Tuning a nanobody against Thermotoga archease

The target is the protein archease from Thermotoga: MRKPIEHTADIAYEISGNSYEELLEEARNILLEEEGIVLDTEEKEKMYPLEETEDAFFDTVNDWILEISKGWAPWRIKREGNELKVTFRKIRKKEGTEIKALTYHLLKFERDGDVLKTKVVFDT

The starting binder is a nanobody, numbered sequentially along its chain: QLQLVESGGGLVQAGGSMRLSCAASGTFSLLSMGWHRQAPGKQRELVAKIIGGAIRYDDSVKGRFTISRDNTKNTVYLQMNSLKVEDTAVYYCAASRWVDEYLKYWGQGTQVTVSS

Predicted complex (target, then binder):
């Protein structure tokens, strides 16, 4: 019996931080590193909910992946009231591996003392 | 100028262990540090990297290799256990910075030879 194996090139990390925002910063760093992003100077901003849940994290990071496909990389993340302001920079070029999506696979916030952690699995 | 200096390579018998070190010169804030390797006649491939607190391993080394970073020495380590002949390669330290752009740096490489 032979089953075709659907090709999914996965990149998996464990990330940790002392806050939800620090987990988002780790996700940003993964996107920048893996896609080998070279920035230009033009900026734009988007607002995201500050709900501190796996669903909000999933939605936010996947919107960042979409923005990267449009030529905009997340750069600065700042809490403003009940929202997050994300400053994006224009992408000059990408020299690395395209990340297509963050999946729900293994996405579960766990707390170890003051440290918040999760695994993140990206499709490439 | 940022320079990466590898150490710890050499000859080891299959099943043995070896620890590689890579120190970054200067006071630069680094986004990532990690290890790649290149076997004769093959392309350079990722072995492991650490980005802040995030760690990635190539599937071929999971469970056998452990990457760690000493923030006080700006140094990354690769502990290699249960070594196989196919682990024979030149191991290159790599680091990145992200200021206004992504910058990548490479060491000179250190030979690891695993004999049967």
């Amino acid at each position: 019996m032979r089953k075709p194996i659907e090709h999914t090139a996965d990149i998996a990390y464990e990330i940790s931080g002392n806050s939800y925002e620090e987990l988002l910063e780790e996700a940003r760093n993964i996107l920048l590193e893996e896609e080998g992003i070279v920035l230009d100077t033009e900026e734009k901003e988007k607002m995201y909910p500050l709900e501190e849940t796996e669903d909000a994290f999933f939605d936010t990071v996947n919107d960042w992946i979409l923005e990267i496909s449009k030529g905009w990389a997340p750069w600065r993340i700042k809490r403003e009231g009940n929202e997050l302001k994300v400053t994006f920079r224009k992408i000059r070029k990408k020299e690395g591996t395209e990340i297509k999506a963050l999946t729900y696979h293994l996405l579960k916030f766990e707390r170890d003392g003051d440290v918040l952690k999760t695994k993140v699995v990206f499709d490439t | 100028q940022l320079q990466l200096v590898e150490s710890g390579g050499g000859l080891v018998q299959a099943g043995g262990s070896m620890r590689l070190s890579c120190a970054a010169s200067g006071t630069f804030s680094l986004l990532s540090m990690g290890w790649h390797r290149q076997a004769p006649g093959k392309q350079r491939e990722l072995v492991a990297k650490i980005i802040g607190g995030a760690i990635r391993y190539d599937d071929s080394v999971k469970g056998r290799f452990t990457i760690s970073r000493d923030n006080t020495k700006n140094t990354v380590y690769l502990q290699m256990n249960s070594l196989k002949v196919e682990d024979t390669a030149v191991y290159y330290c790599a680091a990145s910075r992200w200021v206004d752009e992504y910058l990548k740096y490479w060491g000179q490489g250190t030979q690891v030879t695993v004999s049967s």

All structures and outcomes here are computed predictions, and none has been checked by experiment.

Assuming the binder acquires I51→K, the complex is predicted to be less stable. In the starting design, I51 of the CDR2 loop rests against the target's Y13, N29 and E33, whereas the mutant has no reliable placement on the target. A lysine near a glutamate looks attractive, but burying its charge may cost more than any pairing returns. The starting design remains the current lead.

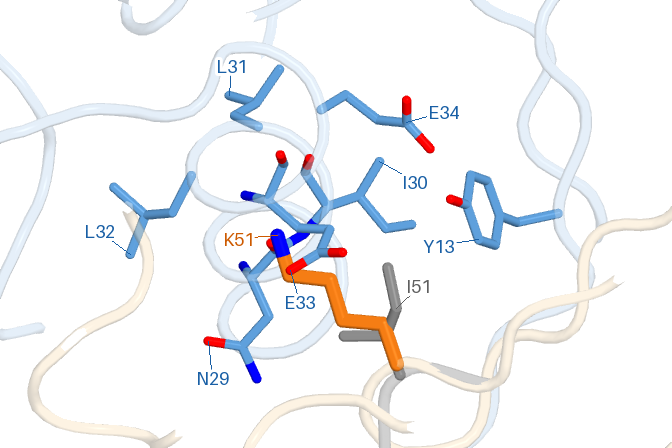
I51→K laid onto the earlier pose, with the old side chain gray, the new one orange and target residues including Y13, N29 and E33 blue. The close-ups each come from a single predicted structure, whose polar contacts are dashed; a bond that most other predictions lack is treated as absent in the text.

The R56→W mutant is set against the current lead, and its predicted binding is inferior. R56, also in CDR2, lies against the target's I11 and Y13 and forms a salt bridge with E34. Tryptophan offers a surface for packing but no positive charge, which may be why this mutant finds no convincing pose.

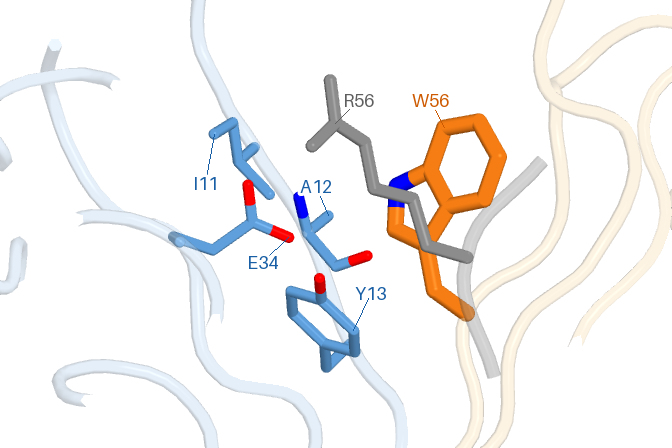
R56→W beside the target's I11, Y13 and E34.

Mutant A54→N is predicted to be affinity-lowering. The methyl group of A54 in CDR2 tucks against the target's Y13 and I30. Asparagine is larger and more polar, either of which could be unwelcome there, and the binder's placement becomes uncertain.

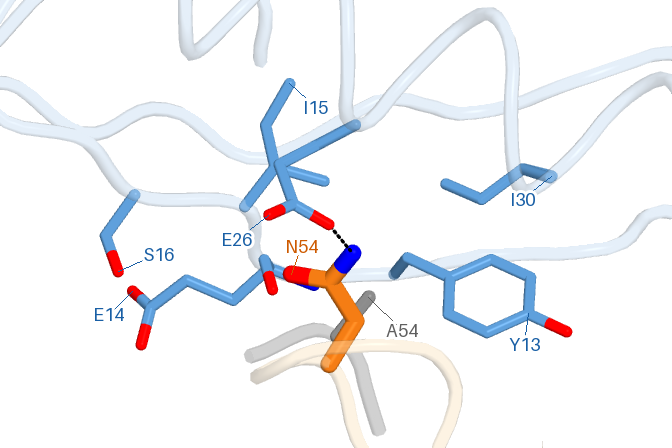
A54→N with the target's Y13, E26 and I30.

The L31→N mutant is expected to gain affinity. The binder's L31, in CDR1, touches the target's N29, while the asparagine makes no lasting contact. Elsewhere, the binder's G53 gains a backbone hydrogen bond with target S16, W98 trades target L39 for N29, and Y102 loses its hold on target E33. The benefit may come from this resettling, though the contacts give no direct explanation. This mutant becomes the current lead.

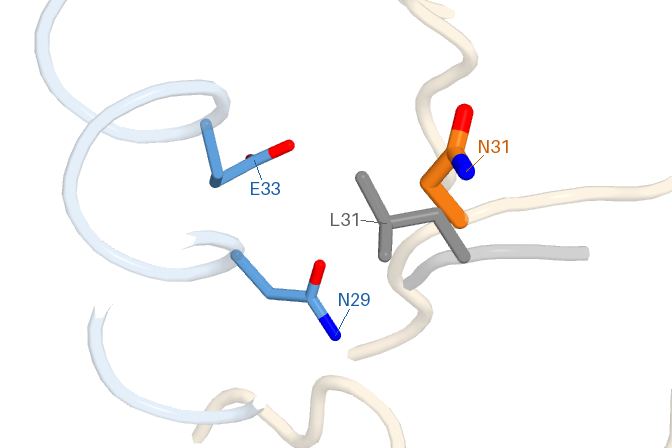
L31→N near the target's N29 and E33.

If this lead acquires A54→I, the modelled complex is much less stable. Alanine's fit against the target's Y13 and I30 gives way to an ill-defined pose. Isoleucine is hydrophobic like those neighbours, so size is the likelier problem.

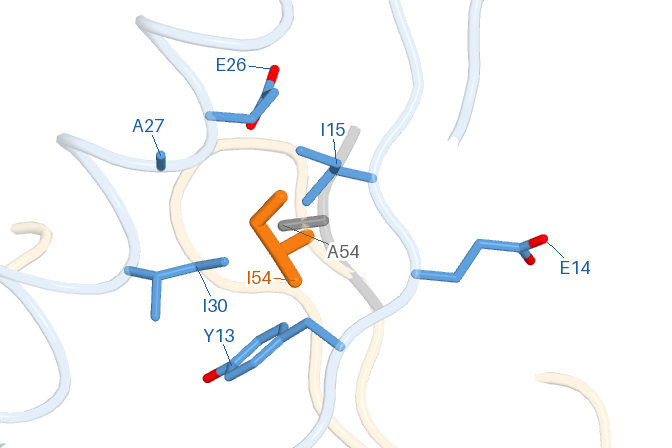
A54→I laid onto the earlier pose, among the target's Y13, E26 and I30.

Set against the current lead, S29→D + G52→S + G53→K shows far superior predicted binding. In CDR2, G52 only grazes the target's E26, whereas serine hydrogen bonds to it. K53 keeps glycine's backbone hydrogen bond to E26, gives up the one to target S16, and lies against both residues. Binder position 29, in CDR1, has no persistent contact before or after. A hydroxyl and a positive charge plausibly suit this acidic patch, but no single substitution can take the credit. All three carry forward.

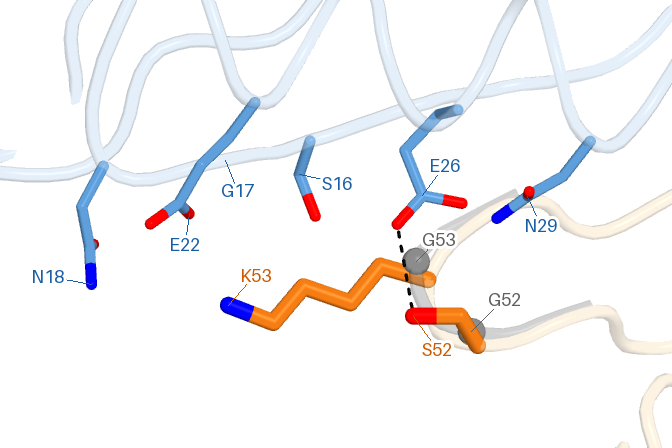
G52→S and G53→K with the target's S16, E22 and E26.

Mutant A54→V + V99→L + D100→Y is predicted to be strongly affinity-lowering. In the current lead, A54 touches the target's Y13 and I30, and its backbone hydrogen bonds to E26. In CDR3, V99 pairs backbones with target L39 and touches W75, while D100 makes a salt bridge with target R89 and a backbone hydrogen bond to R92. The mutant cannot be placed reliably, and any of the three substitutions could be responsible.

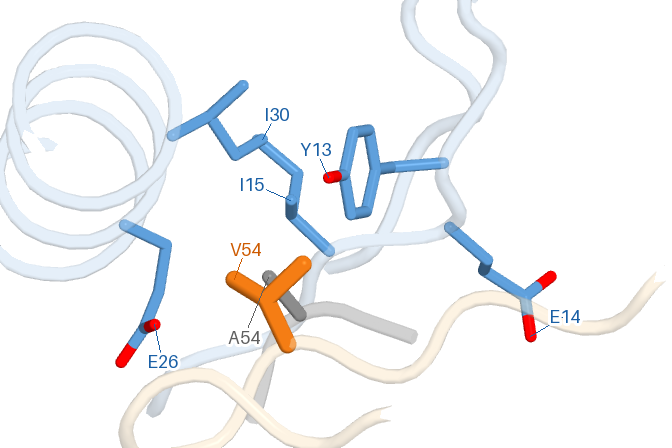
A54→V with the target's Y13, E26 and I30.

The A54→F + Y102→R mutant is expected to lose a great deal of affinity. It puts a ring in alanine's place beside the target's Y13 and I30, and a charge where Y102 of CDR3 leans on target G36. No clear pose emerges. Crowding at position 54 would fit the earlier mutants, although the arginine's share is unknown.

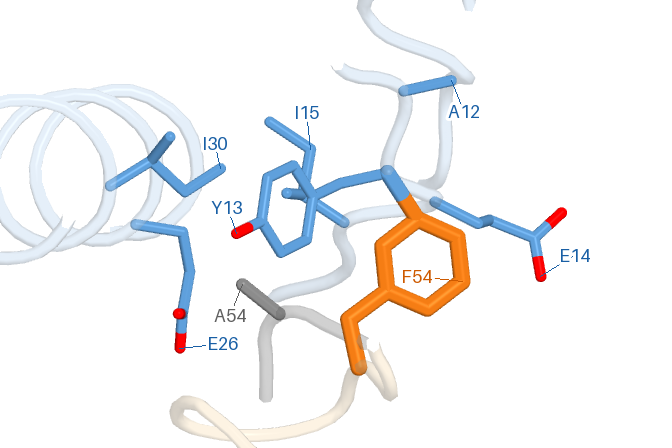
A54→F among the target's Y13, I15, E26 and I30.

Assuming the binder acquires A54→V alone, the complex is predicted to be far less stable. The pose is again unresolved, so valine is damaging enough without any change in CDR3. With alanine's side chain against the target's Y13 and I30 and its backbone bonded to E26, there seems to be no room even for a small branch.

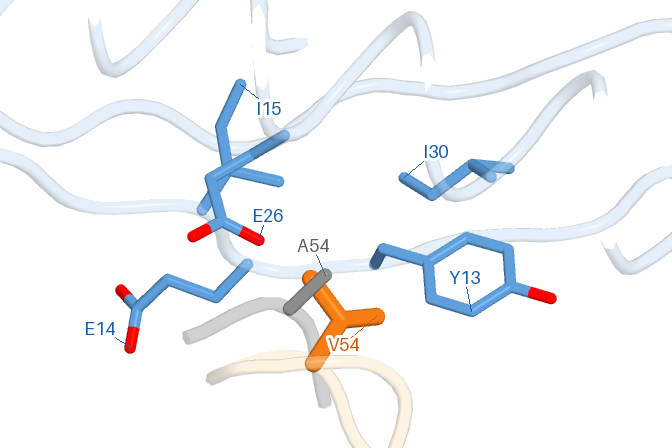
A54→V beside the target's Y13, E14, I15, E26 and I30.

The W98→F mutant is compared with the current lead, and its modelled binding is inferior. W98 in CDR3 covers the target's N29, L32 and E33 and hydrogen bonds to E33. Phenylalanine has no ring NH to donate, and it sits against target L32, L39 and W75 instead. The binder's N31 and Y102 pick up hydrogen bonds to E33, and its E101 meets target V38, but these apparently do not make up for the tryptophan.

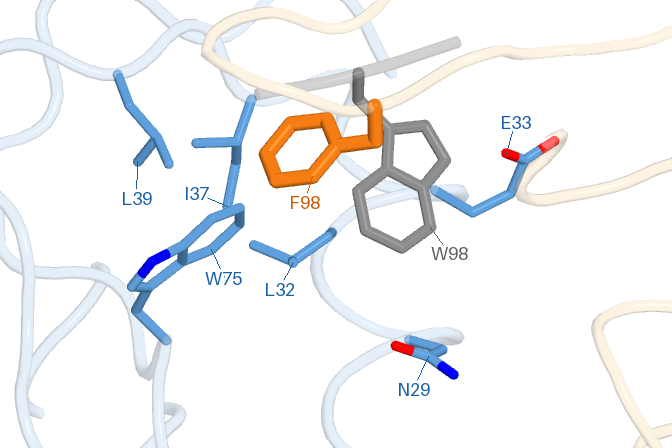
W98→F with the target's N29, L32, E33, L39 and W75.

Mutant S32→L is computed to be sharply affinity-lowering. S32 in CDR1 hydrogen bonds to the target's E33, and with leucine there the binder has no dependable pose. The likely cause is that a bulky, greasy group replaces a small hydroxyl beside a carboxylate that needs polar partners.

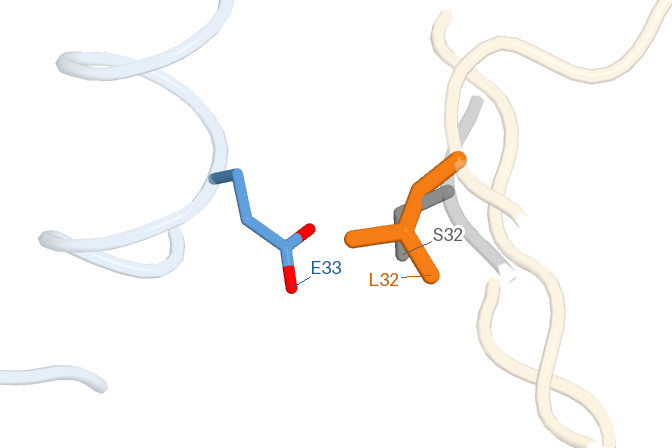
S32→L next to the target's E33.

The S52→Q + K53→N + R56→M mutant is predicted to lose much of its affinity. In the current lead, S52 hydrogen bonds to target E26, K53 lies against S16 and E26, and R56 contacts I11, Y13 and E34. The mutant's contacts cannot be read with confidence. Removing two positive charges opposite an acidic surface is one plausible cause.

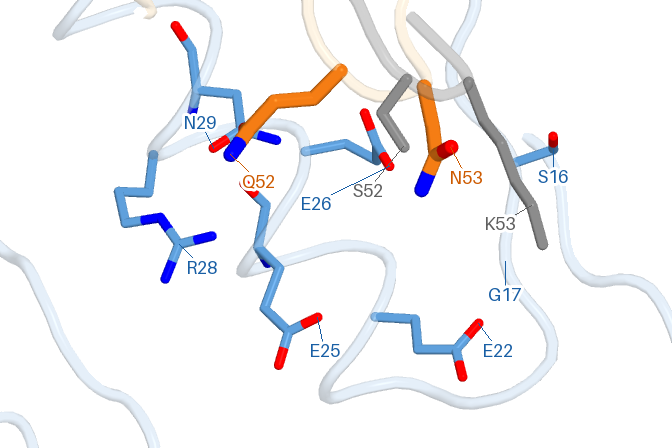
S52→Q and K53→N laid onto the earlier pose, near the target's S16, E22 and E26.

With S52→Y + K53→N + R56→W, the complex is expected to be far less stable. The same charges disappear, and large rings replace the serine bonded to target E26 and the arginine paired with target E34. Again the binder does not settle. Only R56→W has been seen to hurt by itself, in the starting design.

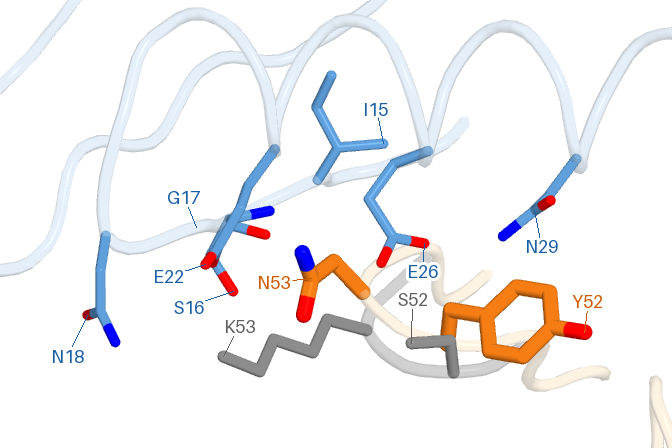
S52→Y and K53→N laid onto the earlier pose, with the target's S16, E22, E26 and N29.

Set against the current lead, S52→R + R56→N has inferior predicted binding. R52 merely brushes the target's E26 and N29, without serine's hydrogen bond. N56 still touches target Y13 and bonds to the backbone of A12, but the I11 contact and E34 salt bridge are gone. The binder's K53 also leaves target S16, and W98 loses its hydrogen bond to E33 as Y102 gains one. The net charge is unchanged, which suggests that where the arginine sits matters.

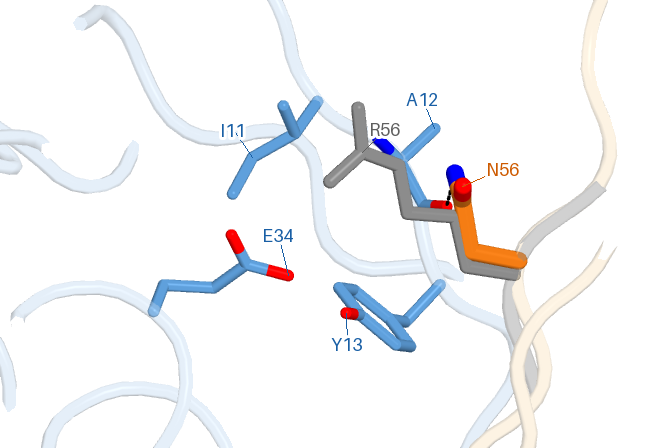
R56→N with the target's I11, A12, Y13 and E34.

Mutant Y102→F is predicted to be affinity-enhancing. Tyrosine touches only the target's G36, while phenylalanine also rests against E33. Removing the hydroxyl may let the ring sit more comfortably. The gain comes even though the binder's I51 loses contact with target I30 and D100 loses its salt bridge with target R89. This mutant becomes the current lead.

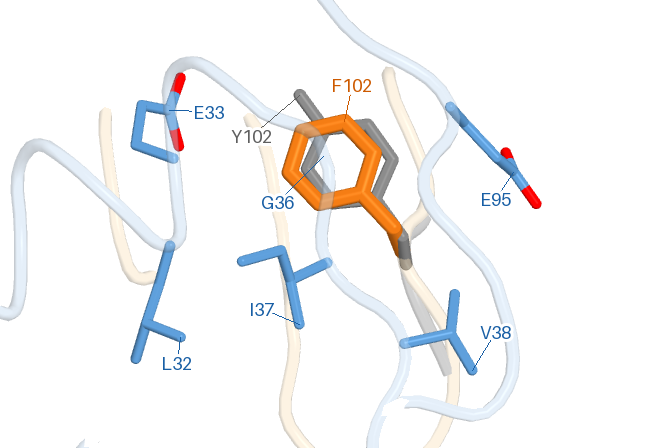
Y102→F near the target's E33, G36 and E95.

The I51→L + F102→N mutant is expected to gain affinity. Leucine keeps isoleucine's contacts with the target's Y13, N29 and E33 and adds I30. N102 leaves target E33, stays against G36 and hydrogen bonds to E95. Elsewhere, the binder's K53 gains a salt bridge with target E22 and V99 regains its backbone bond with L39, while S52 loses its bond to E26. A snugger hydrophobic fit and a new polar partner may both help, but their effects cannot be separated. Both substitutions are kept.

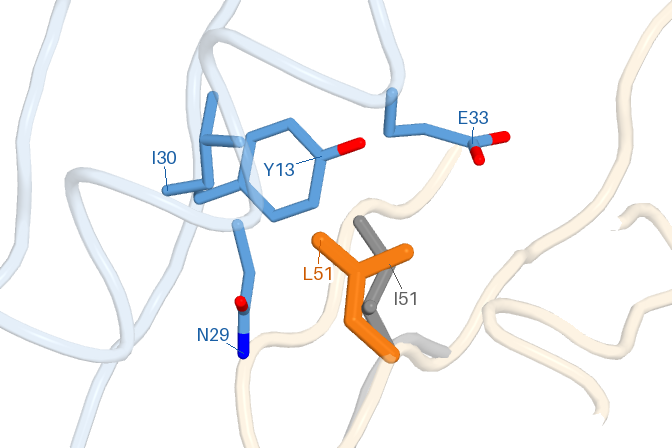
I51→L among the target's Y13, N29, I30 and E33.

This is the best design overall, with far better predicted binding than the start, and it carries S29→D + L31→N + I51→L + G52→S + G53→K + Y102→N: QLQLVESGGGLVQAGGSMRLSCAASGTFDLNSMGWHRQAPGKQRELVAKILSKAIRYDDSVKGRFTISRDNTKNTVYLQMNSLKVEDTAVYYCAASRWVDENLKYWGQGTQVTVSS

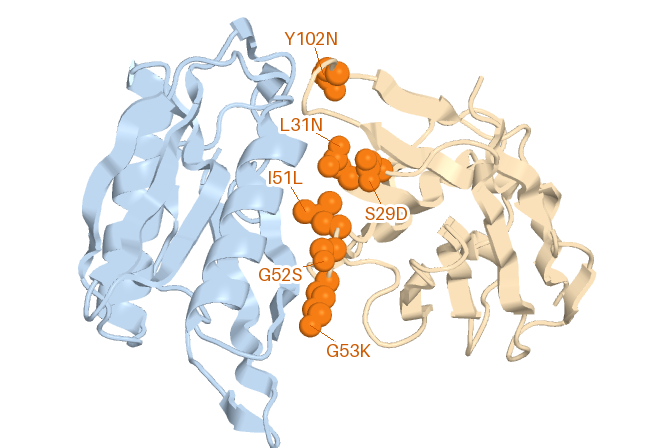
The final complex, with the target pale blue, the binder pale orange and side chains that differ from the start as orange spheres.

The predictions favor a binder that meets this target's glutamates with well-placed hydrogen bond donors and positive charges. Target E33 is the hub, engaged by the binder's S32, K49, S96 and W98. The binder's K49 and R56 pair with target E34, and K53 with E22. Against the target's Y13 and I30, the preference is for an aliphatic side chain at binder position 51 and a small alanine at 54. Hydrogen bonds from the binder's backbone complete the fit, joining K53 and A54 to target E26, I55 to E14, V99 to L39 and D100 to R92.

Binder positions 31 and 102 leave room for change. Asparagine is favored over leucine at 31, and 102 accepts phenylalanine or, alongside L51, asparagine. The predictions argue against enlarging A54, putting lysine at 51, swapping the donors S32 and W98 for purely hydrophobic side chains, or giving up the arginine at 56.